User: The target is Ras-related protein Rab-18: MDEDVLTTLKILIIGESGVGKSSLLLRFTDDTFDPELAATIGVDFKVKTISVDGNKAKLAIWVRAFKMYFENIKLYFLRMQKLIFYDVTRRDTFVKLDNWLNELETYCTRNDIVNMLVGNKIDKENREVDRNEGLKFARKHSMLFIEASAKTCDGVQCAFEELVEKIIQTPGLWESENQNKGVKLSHREEGQGGGACGGYCSVL

The starting minibinder is: ESVFERFVNAMALIAVKRYGRKHGLDPDGMDPEDYSDEEIDQMMKDVGLPFSVFDRAFNAAIEGDDAAIKALL

In silico complex, binder last:
């Protein structure tokens, strides 16, 4: 049974305050959008099981800025697969990505960790960061890239599905999480729909 | 107690108990509350906790599985 080979994947969501990390997580896990409630509740951890290419993956998802923890625990968290957020309407959150990436590179010695850059809040009118700027930055740092909105659902499901799919496709990475399970890459182009936030996905 | 707090507390307990065992001390007398965060960090480094122990403790904290934590001591 598929339940006998369920793998827990640990995902970290990071980025500047106010870029919509918790709202996007709540959209993904609960299919709700209430940014005032998300800020009040202070959502910092969620679990959701998804299926990608016939493999069930239990996602344990953190939303945190690292602060005062044991250094060995901080090192453990910084080796997780990551969604790295900025707000397309606030250029300062994009400019600060260099600081985030420098910190991550200091703590991570593995080159097989999958990271995705997420340009959030694309539903808003006052965009300051063009999509192409985000894409070029992601390519420079060997990251996946997607734009998203928790309000419109755009990119929300795809962010997590594409991250997981890339993990499955990375040699050795899925096998350490899922014992002896071999996974063959299926090429994906466009149009993988489903659910409230289903839709168009592209892999960079 | 949050999942993160359970995980941190579990890792501190694992570190202290394994440190005591490694250095010939009585693990039952080793309590994380008796040590500073810096001392516990050094114990983690000293015993050389593998990444798999962090993973197993984190999964146990998610599930609330105290038996799984005890198995890691």
């Amino acid at each position: 049974m598929d339940e006998d080979v369920l793998t827990t994947l640990k995902i970290l969501i990071i980025g500047e305050s106010g870029v919509g990390k918790s709202s996007l997580l709540l959209r993904f896990t609960d299919d709700t959008f209430d940014p005032e409630l998300a800020a009040t509740i202070g959502v910092d951890f969620k679990v959701k099981t998804i299926s990608v290419d016939g493999n069930k993956a239990k996602l344990a998802i953190w939303v945190r800025a690292f602060k005062m923890y044991f250094e060995n625990i901080k090192l453990y968290f910084l080796r997780m697969q990551k969604l790295i957020f900025y707000d397309v309407t606030r250029r300062d959150t994009f400019v600060k990505l260099d600081n985030w990436l420098n910190e991550l590179e200091t703590y991570c010695t593995r080159n097989d960790i999958v990271n995705m850059l997420v340009g959030n809040k694309i539903d808003k009118e006052n965009r300051e960061v063009d999509r192409n700027e985000g894409l070029k930055f992601a390519r420079k740092h060997s990251m996946l890239f997607i734009e998203a909105s928790a309000k419109t659902c755009d990119g929300v499901q795809c962010a997590f599905e594409e991250l997981v799919e890339k993990i499955i496709q990375t040699p050795g990475l899925w096998e350490s999480e899922n014992q002896n399970k071999g996974v063959k890459l299926s090429h994906r182009e466009e149009g993988q729909g489903g659910g409230a936030c289903g839709g168009y996905c592209s892999v960079l | 107690e949050s999942v993160f707090e359970r995980f941190v507390n579990a890792m501190a307990l694992i570190a202290v108990k394994r440190y005591g065992r490694k250095h010939g001390l009585d693990p039952d007398g080793m309590d994380p509350e008796d040590y500073s965060d810096e001392e516990i960090d050094q114990m983690m480094k000293d015993v050389g906790l593998p990444f798999s122990v962090f993973d197993r403790a984190f999964n146990a904290a998610i599930e609330g599985d105290d038996a799984a934590i005890k198995a890691l001591l």

All structures and binding outcomes here are predicted, and none is measured.

If the V3I variant were built, would it beat the starting design?

Expert: Probably not; they'd be even. Binder Val3, in helix 1, rests against target Phe45. Isoleucine does the same, with no evident gain from its extra carbon. The starting design remains the template.

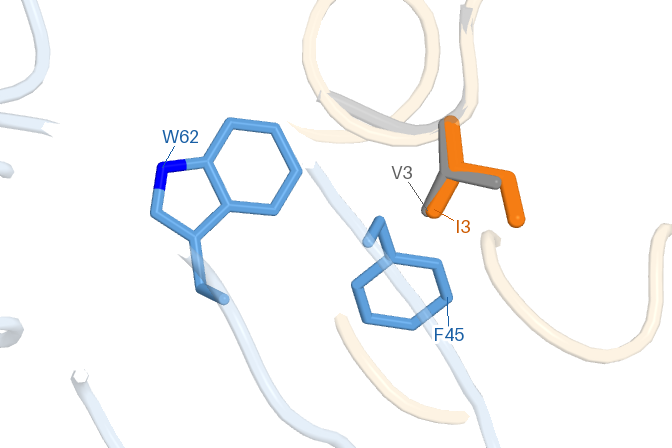
V3I beside target Phe45 and Trp62, with the old side chain gray, the new one orange and target residues blue. Here and below, any dashes link polar atoms that lie close in one sampled model; the text counts only contacts that most of the models share.

User: Would D37A compromise the binder's hold?

Expert: Unlikely; the predicted hold stays the same. Binder Asp37, in helix 2, lies against target Phe70, and alanine keeps that contact, suggesting the charge is dispensable. The template is unchanged.

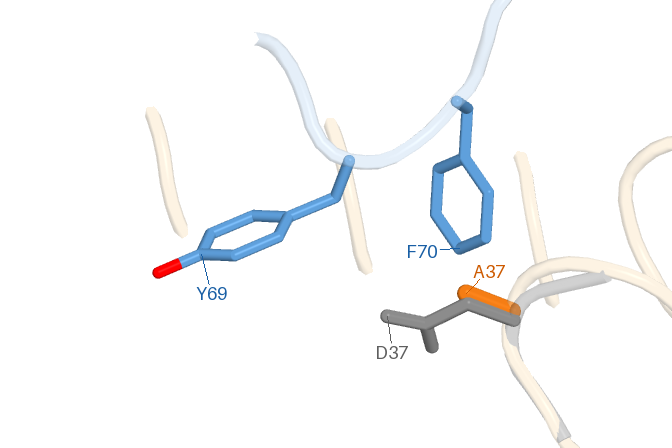
D37A near target Tyr69 and Phe70, with the old binder laid onto the new pose.

User: Does binding survive D41R intact?

Expert: No, it is predicted to weaken. Binder Asp41, in helix 2, touches target Phe70 and Glu71 and hydrogen-bonds to Asn72 and the Glu71 backbone. The arginine variant cannot be placed reliably on the target. A long, positive side chain may suit this backbone site poorly, and Asp41 stays.

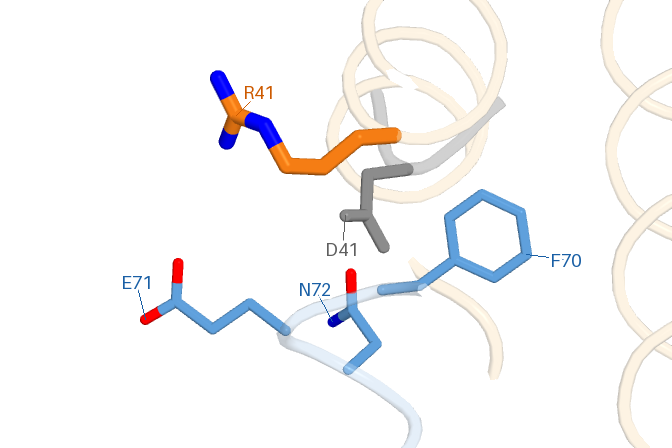
D41R with target Phe70, Glu71 and Asn72.

User: What happens to binding with F4Y?

Expert: It is predicted to improve. Binder Phe4, in helix 1, sits among target Trp62, Tyr69 and Phe77. Tyrosine keeps these aromatic partners, reaches target Arg64 and hydrogen-bonds to the Tyr69 backbone. The added hydroxyl plausibly helps in this setting, and F4Y enters the template.

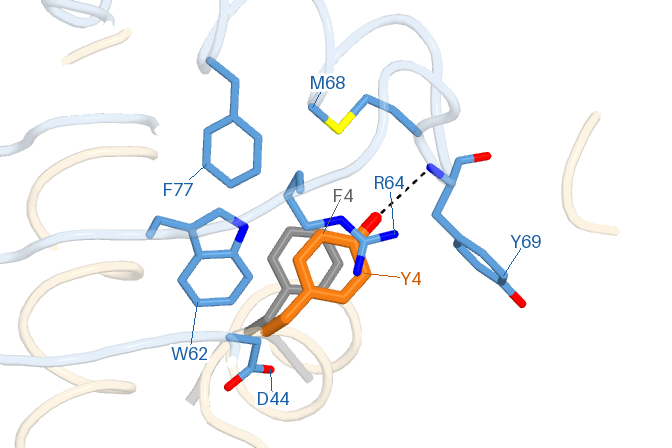
F4Y among target Trp62, Arg64, Tyr69 and Phe77.

User: Would an M44N variant bind better than this template?

Expert: Probably not; it is expected to fall short. Binder Met44, in helix 2, lies against target Phe70 and Asn72. Asparagine hydrogen-bonds to Asn72 but leaves Phe70. Binder Asp41 also loses its hydrogen bonds to target Asn72, while binder Lys45 gains contact with target Glu71. Losing nonpolar cover on Phe70 may outweigh the gains, so Met44 is kept.

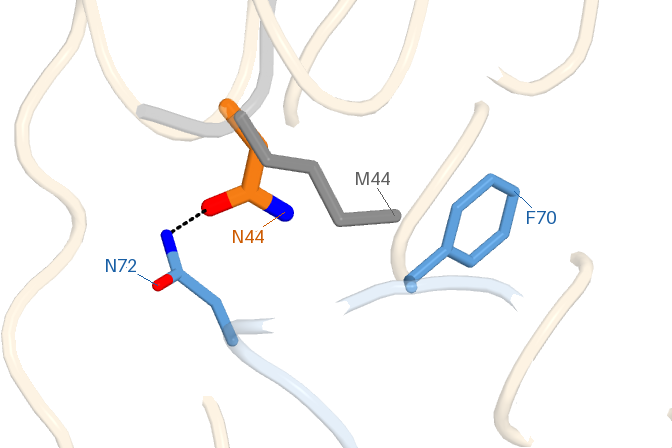
M44N beside target Phe70 and Asn72.

User: Is F54L likely to loosen the hold?

Expert: No, the modelled hold is about the same. Binder Phe54, in helix 3, meets target Asn72, Ile73 and Tyr76, as does leucine, so the ring seems unnecessary. Binder Phe51 picks up target Leu75, while binder Asp41 loses its packing against target Glu71 and its backbone-mediated bonds with Asn72. The mutation is not adopted.

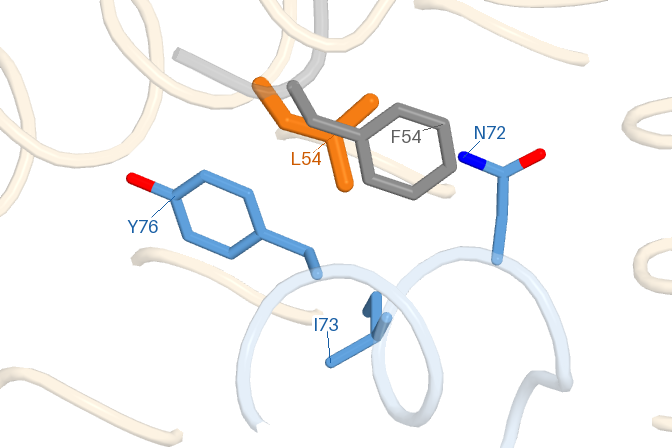
F54L against target Asn72, Ile73 and Tyr76.

User: Does binding survive F54N?

Expert: Yes, and it is predicted to improve. Asparagine gives up the ring's contact with target Ile73, stays against Tyr76 and hydrogen-bonds to Asn72. Binder Lys45 gains a salt bridge to target Glu71, although binder Asp41 loses the same contacts as with leucine and sits near Glu71's like charge. Since leucine only ties, a polar partner for target Asn72 may be the advantage. F54N joins the template.

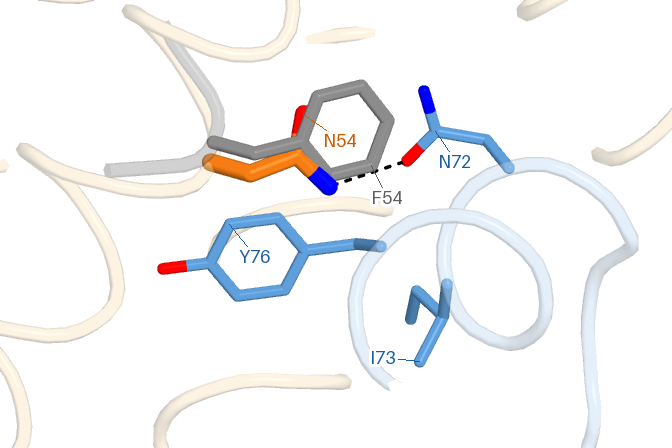
F54N against target Asn72, Ile73 and Tyr76.

User: What if we go with K70E?

Expert: Predicted binding is roughly unchanged. Binder position 70, in helix 4, makes no lasting target contact as lysine or glutamate, which probably explains why reversing the charge matters little. The template keeps lysine.

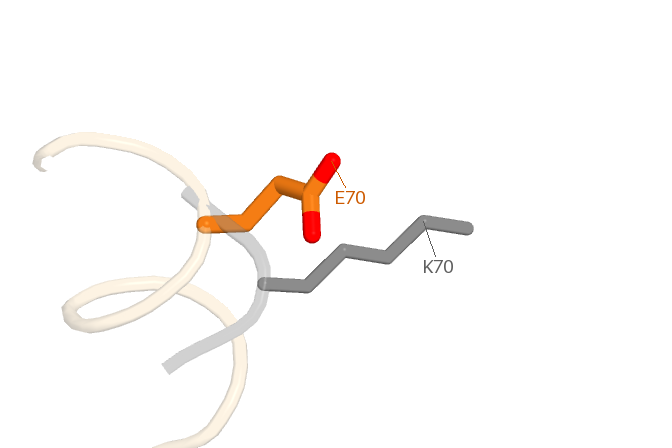
K70E, with no target residue close enough to draw.

User: Assuming M44S were built, would it beat the template?

Expert: Probably not; it is predicted to bind less well. Binder Met44 spans target Phe70 and Asn72, whereas serine only grazes Asn72. Binder Asp37 shifts from target Phe70 to Tyr69, and the backbone of binder Leu49 gains a hydrogen bond to target Asn72. As with asparagine, a shorter polar side chain appears to leave Phe70 poorly covered. Met44 stays.

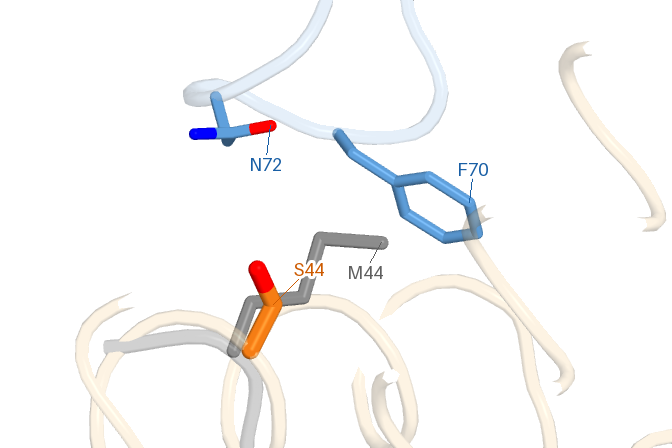
M44S beside target Phe70 and Asn72.

User: Would K45H compromise the hold?

Expert: Unlikely; it is expected to stay the same. Binder Lys45, in helix 2, forms a salt bridge with target Glu71. Histidine keeps the contact without the bridge, suggesting that this charge pair adds little. The template stands.

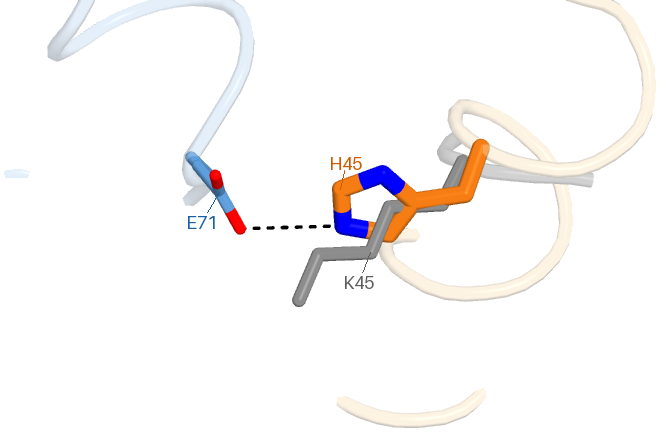
K45H next to target Glu71.

User: Does binding come through V47G intact?

Expert: Yes, in the prediction. Neither valine nor glycine at this helix 2 position steadily touches the target. Binder Val3 loses a contact with target Trp62 at no apparent cost. The mutation is not carried forward.

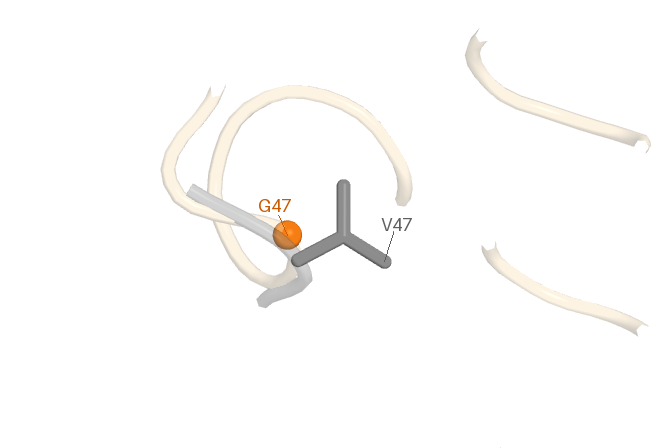
V47G, with no target residue near enough to show.

User: What does D41Y do to binding?

Expert: Predicted binding gets much weaker. In this template, binder Asp41 touches target Phe70 and hydrogen-bonds to the Glu71 backbone, despite the nearby like charge. The tyrosine variant has no trustworthy bound arrangement, so its contacts are unknown. Together with D41R, this suggests the site favors a compact hydrogen-bond acceptor over a bulky group. Asp41 remains.

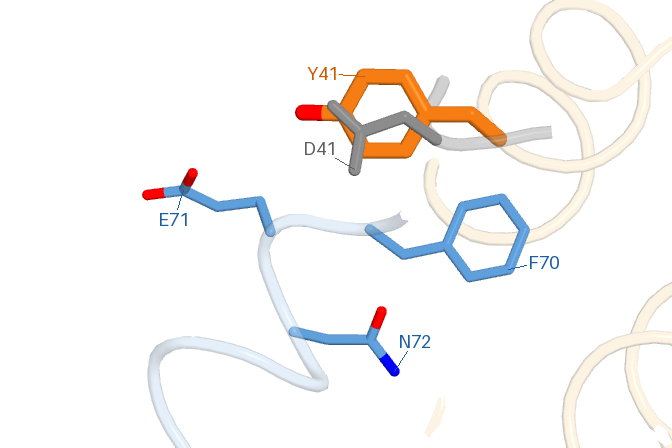
D41Y with target Phe70, Glu71 and Asn72.

User: Would the reversal Y4F outdo the template?

Expert: Probably not; they are predicted to be even. Binder Tyr4 now hydrogen-bonds to the backbone of target Lys67. Phenylalanine loses that bond but keeps target Trp62, Tyr69 and Phe77. The hydroxyl's earlier benefit may depend on the surrounding design, though the contacts don't show why. Tyr4 is retained.

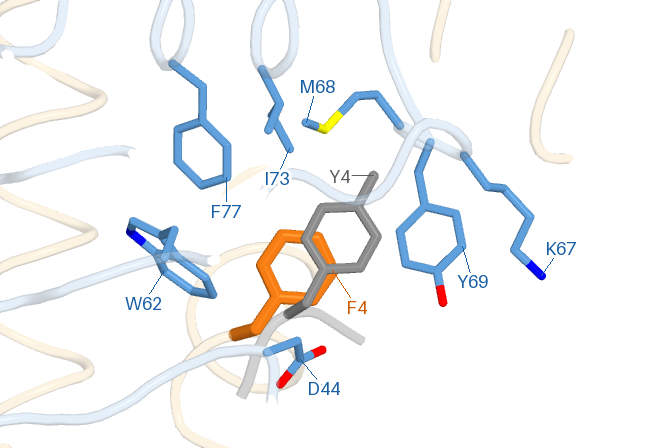
Y4F among target Trp62, Lys67, Tyr69 and Phe77.

User: Would F58M undermine the hold?

Expert: Unlikely; the hold is predicted to tighten greatly. Binder Phe58, in helix 3, contacts target Lys10 and Trp62. Methionine keeps both and also reaches Tyr76 and Phe77. Its flexible, nonpolar chain may fit between these aromatic residues better than a rigid ring can. F58M goes into the template.

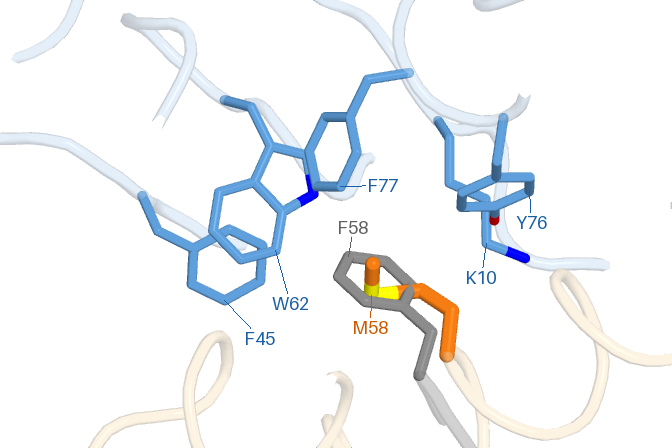
F58M among target Lys10, Trp62, Tyr76 and Phe77.

User: Does binding survive I62V intact?

Expert: No, computed binding weakens. Binder Ile62, in helix 3, presses against target Phe45. Valine, a carbon shorter, only brushes target Phe45, Val47 and Lys58, so isoleucine's reach seems to matter. Ile62 stays.

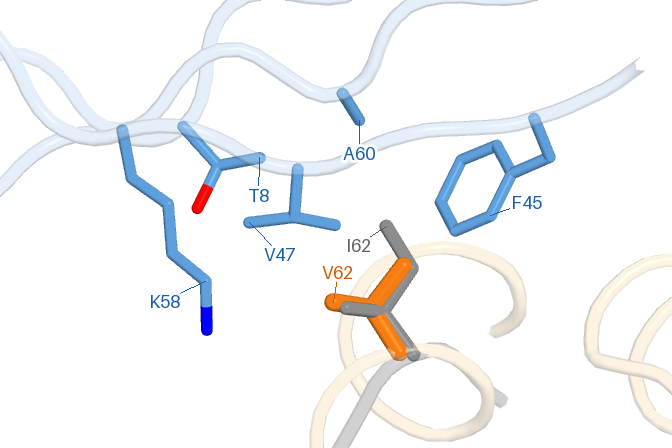
I62V near target Phe45, Val47 and Lys58.

User: What happens with D55E?

Expert: Little changes in predicted binding. Binder Asp55, in helix 3, forms a salt bridge with target Lys10 and a hydrogen bond with Tyr76. Glutamate preserves both while its packing moves from Tyr76 to Lys10. Either acid appears to serve, and the template keeps aspartate.

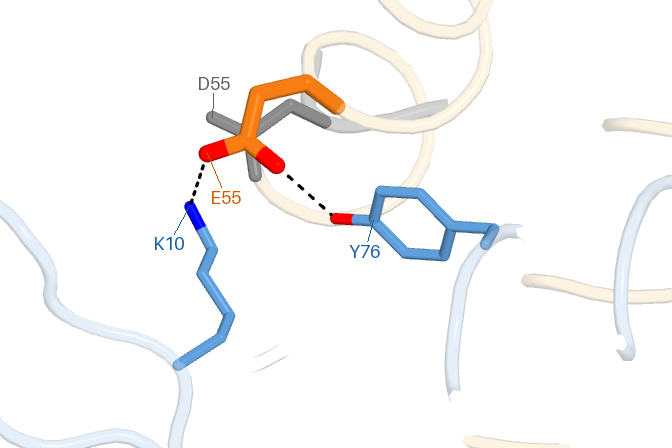
D55E with target Lys10 and Tyr76.

User: If D37V were built, would it beat the template?

Expert: Probably not; a tie is expected. Binder Asp37 here touches target Tyr69 and Phe70, and so does valine. As with alanine, a nonpolar replacement brings no clear gain, so the template is unchanged.

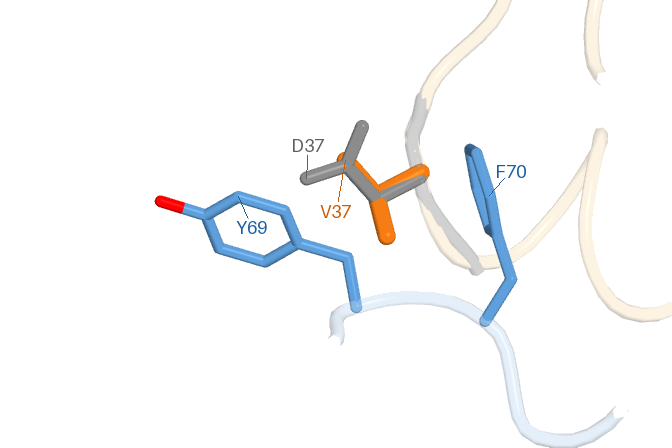
D37V beside target Tyr69 and Phe70.

User: Which design comes out best overall?

Expert: The F4Y/F54N/F58M variant, which has a confidently modelled interface and is predicted to bind far better than the start: ESVYERFVNAMALIAVKRYGRKHGLDPDGMDPEDYSDEEIDQMMKDVGLPFSVNDRAMNAAIEGDDAAIKALL

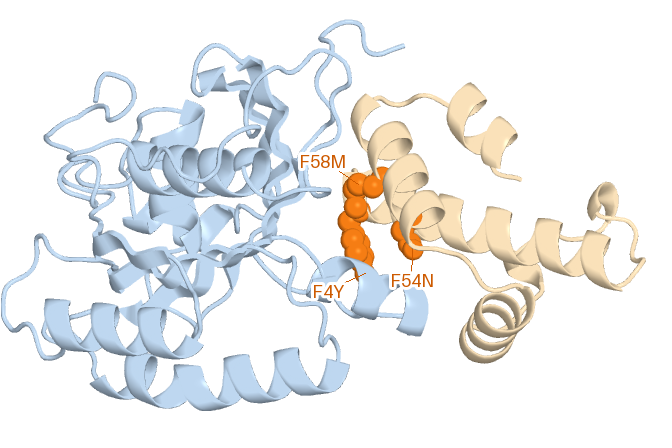
The final complex, with the target pale blue, the binder pale orange and the F4Y/F54N/F58M side chains as orange spheres.

User: What does this target want from a binder?

Expert: The predictions favor well-fitted nonpolar side chains against its aromatic residues. Methionine at binder position 58 gives the largest gain, reaching target Trp62, Tyr76 and Phe77. Binder Met44 covers target Phe70, and binder Ile62 meets target Phe45. In helix 1, binder Phe7, Val8 and Met11 gather around target Ile73, while a ring at binder position 4 meets target Trp62 and Phe77, with tyrosine matching or beating phenylalanine.

They also favor specific polar partners on the binder: Asp41 for the backbone of target Glu71, Asn54 for target Asn72, and an acid at 55 for target Lys10 and Tyr76.

Binder positions 3, 37, 45, 47 and 70 tolerate the mutations tried. To preserve predicted binding, avoid bulky residues at 41, short polar ones at 44 and a shorter side chain at 62.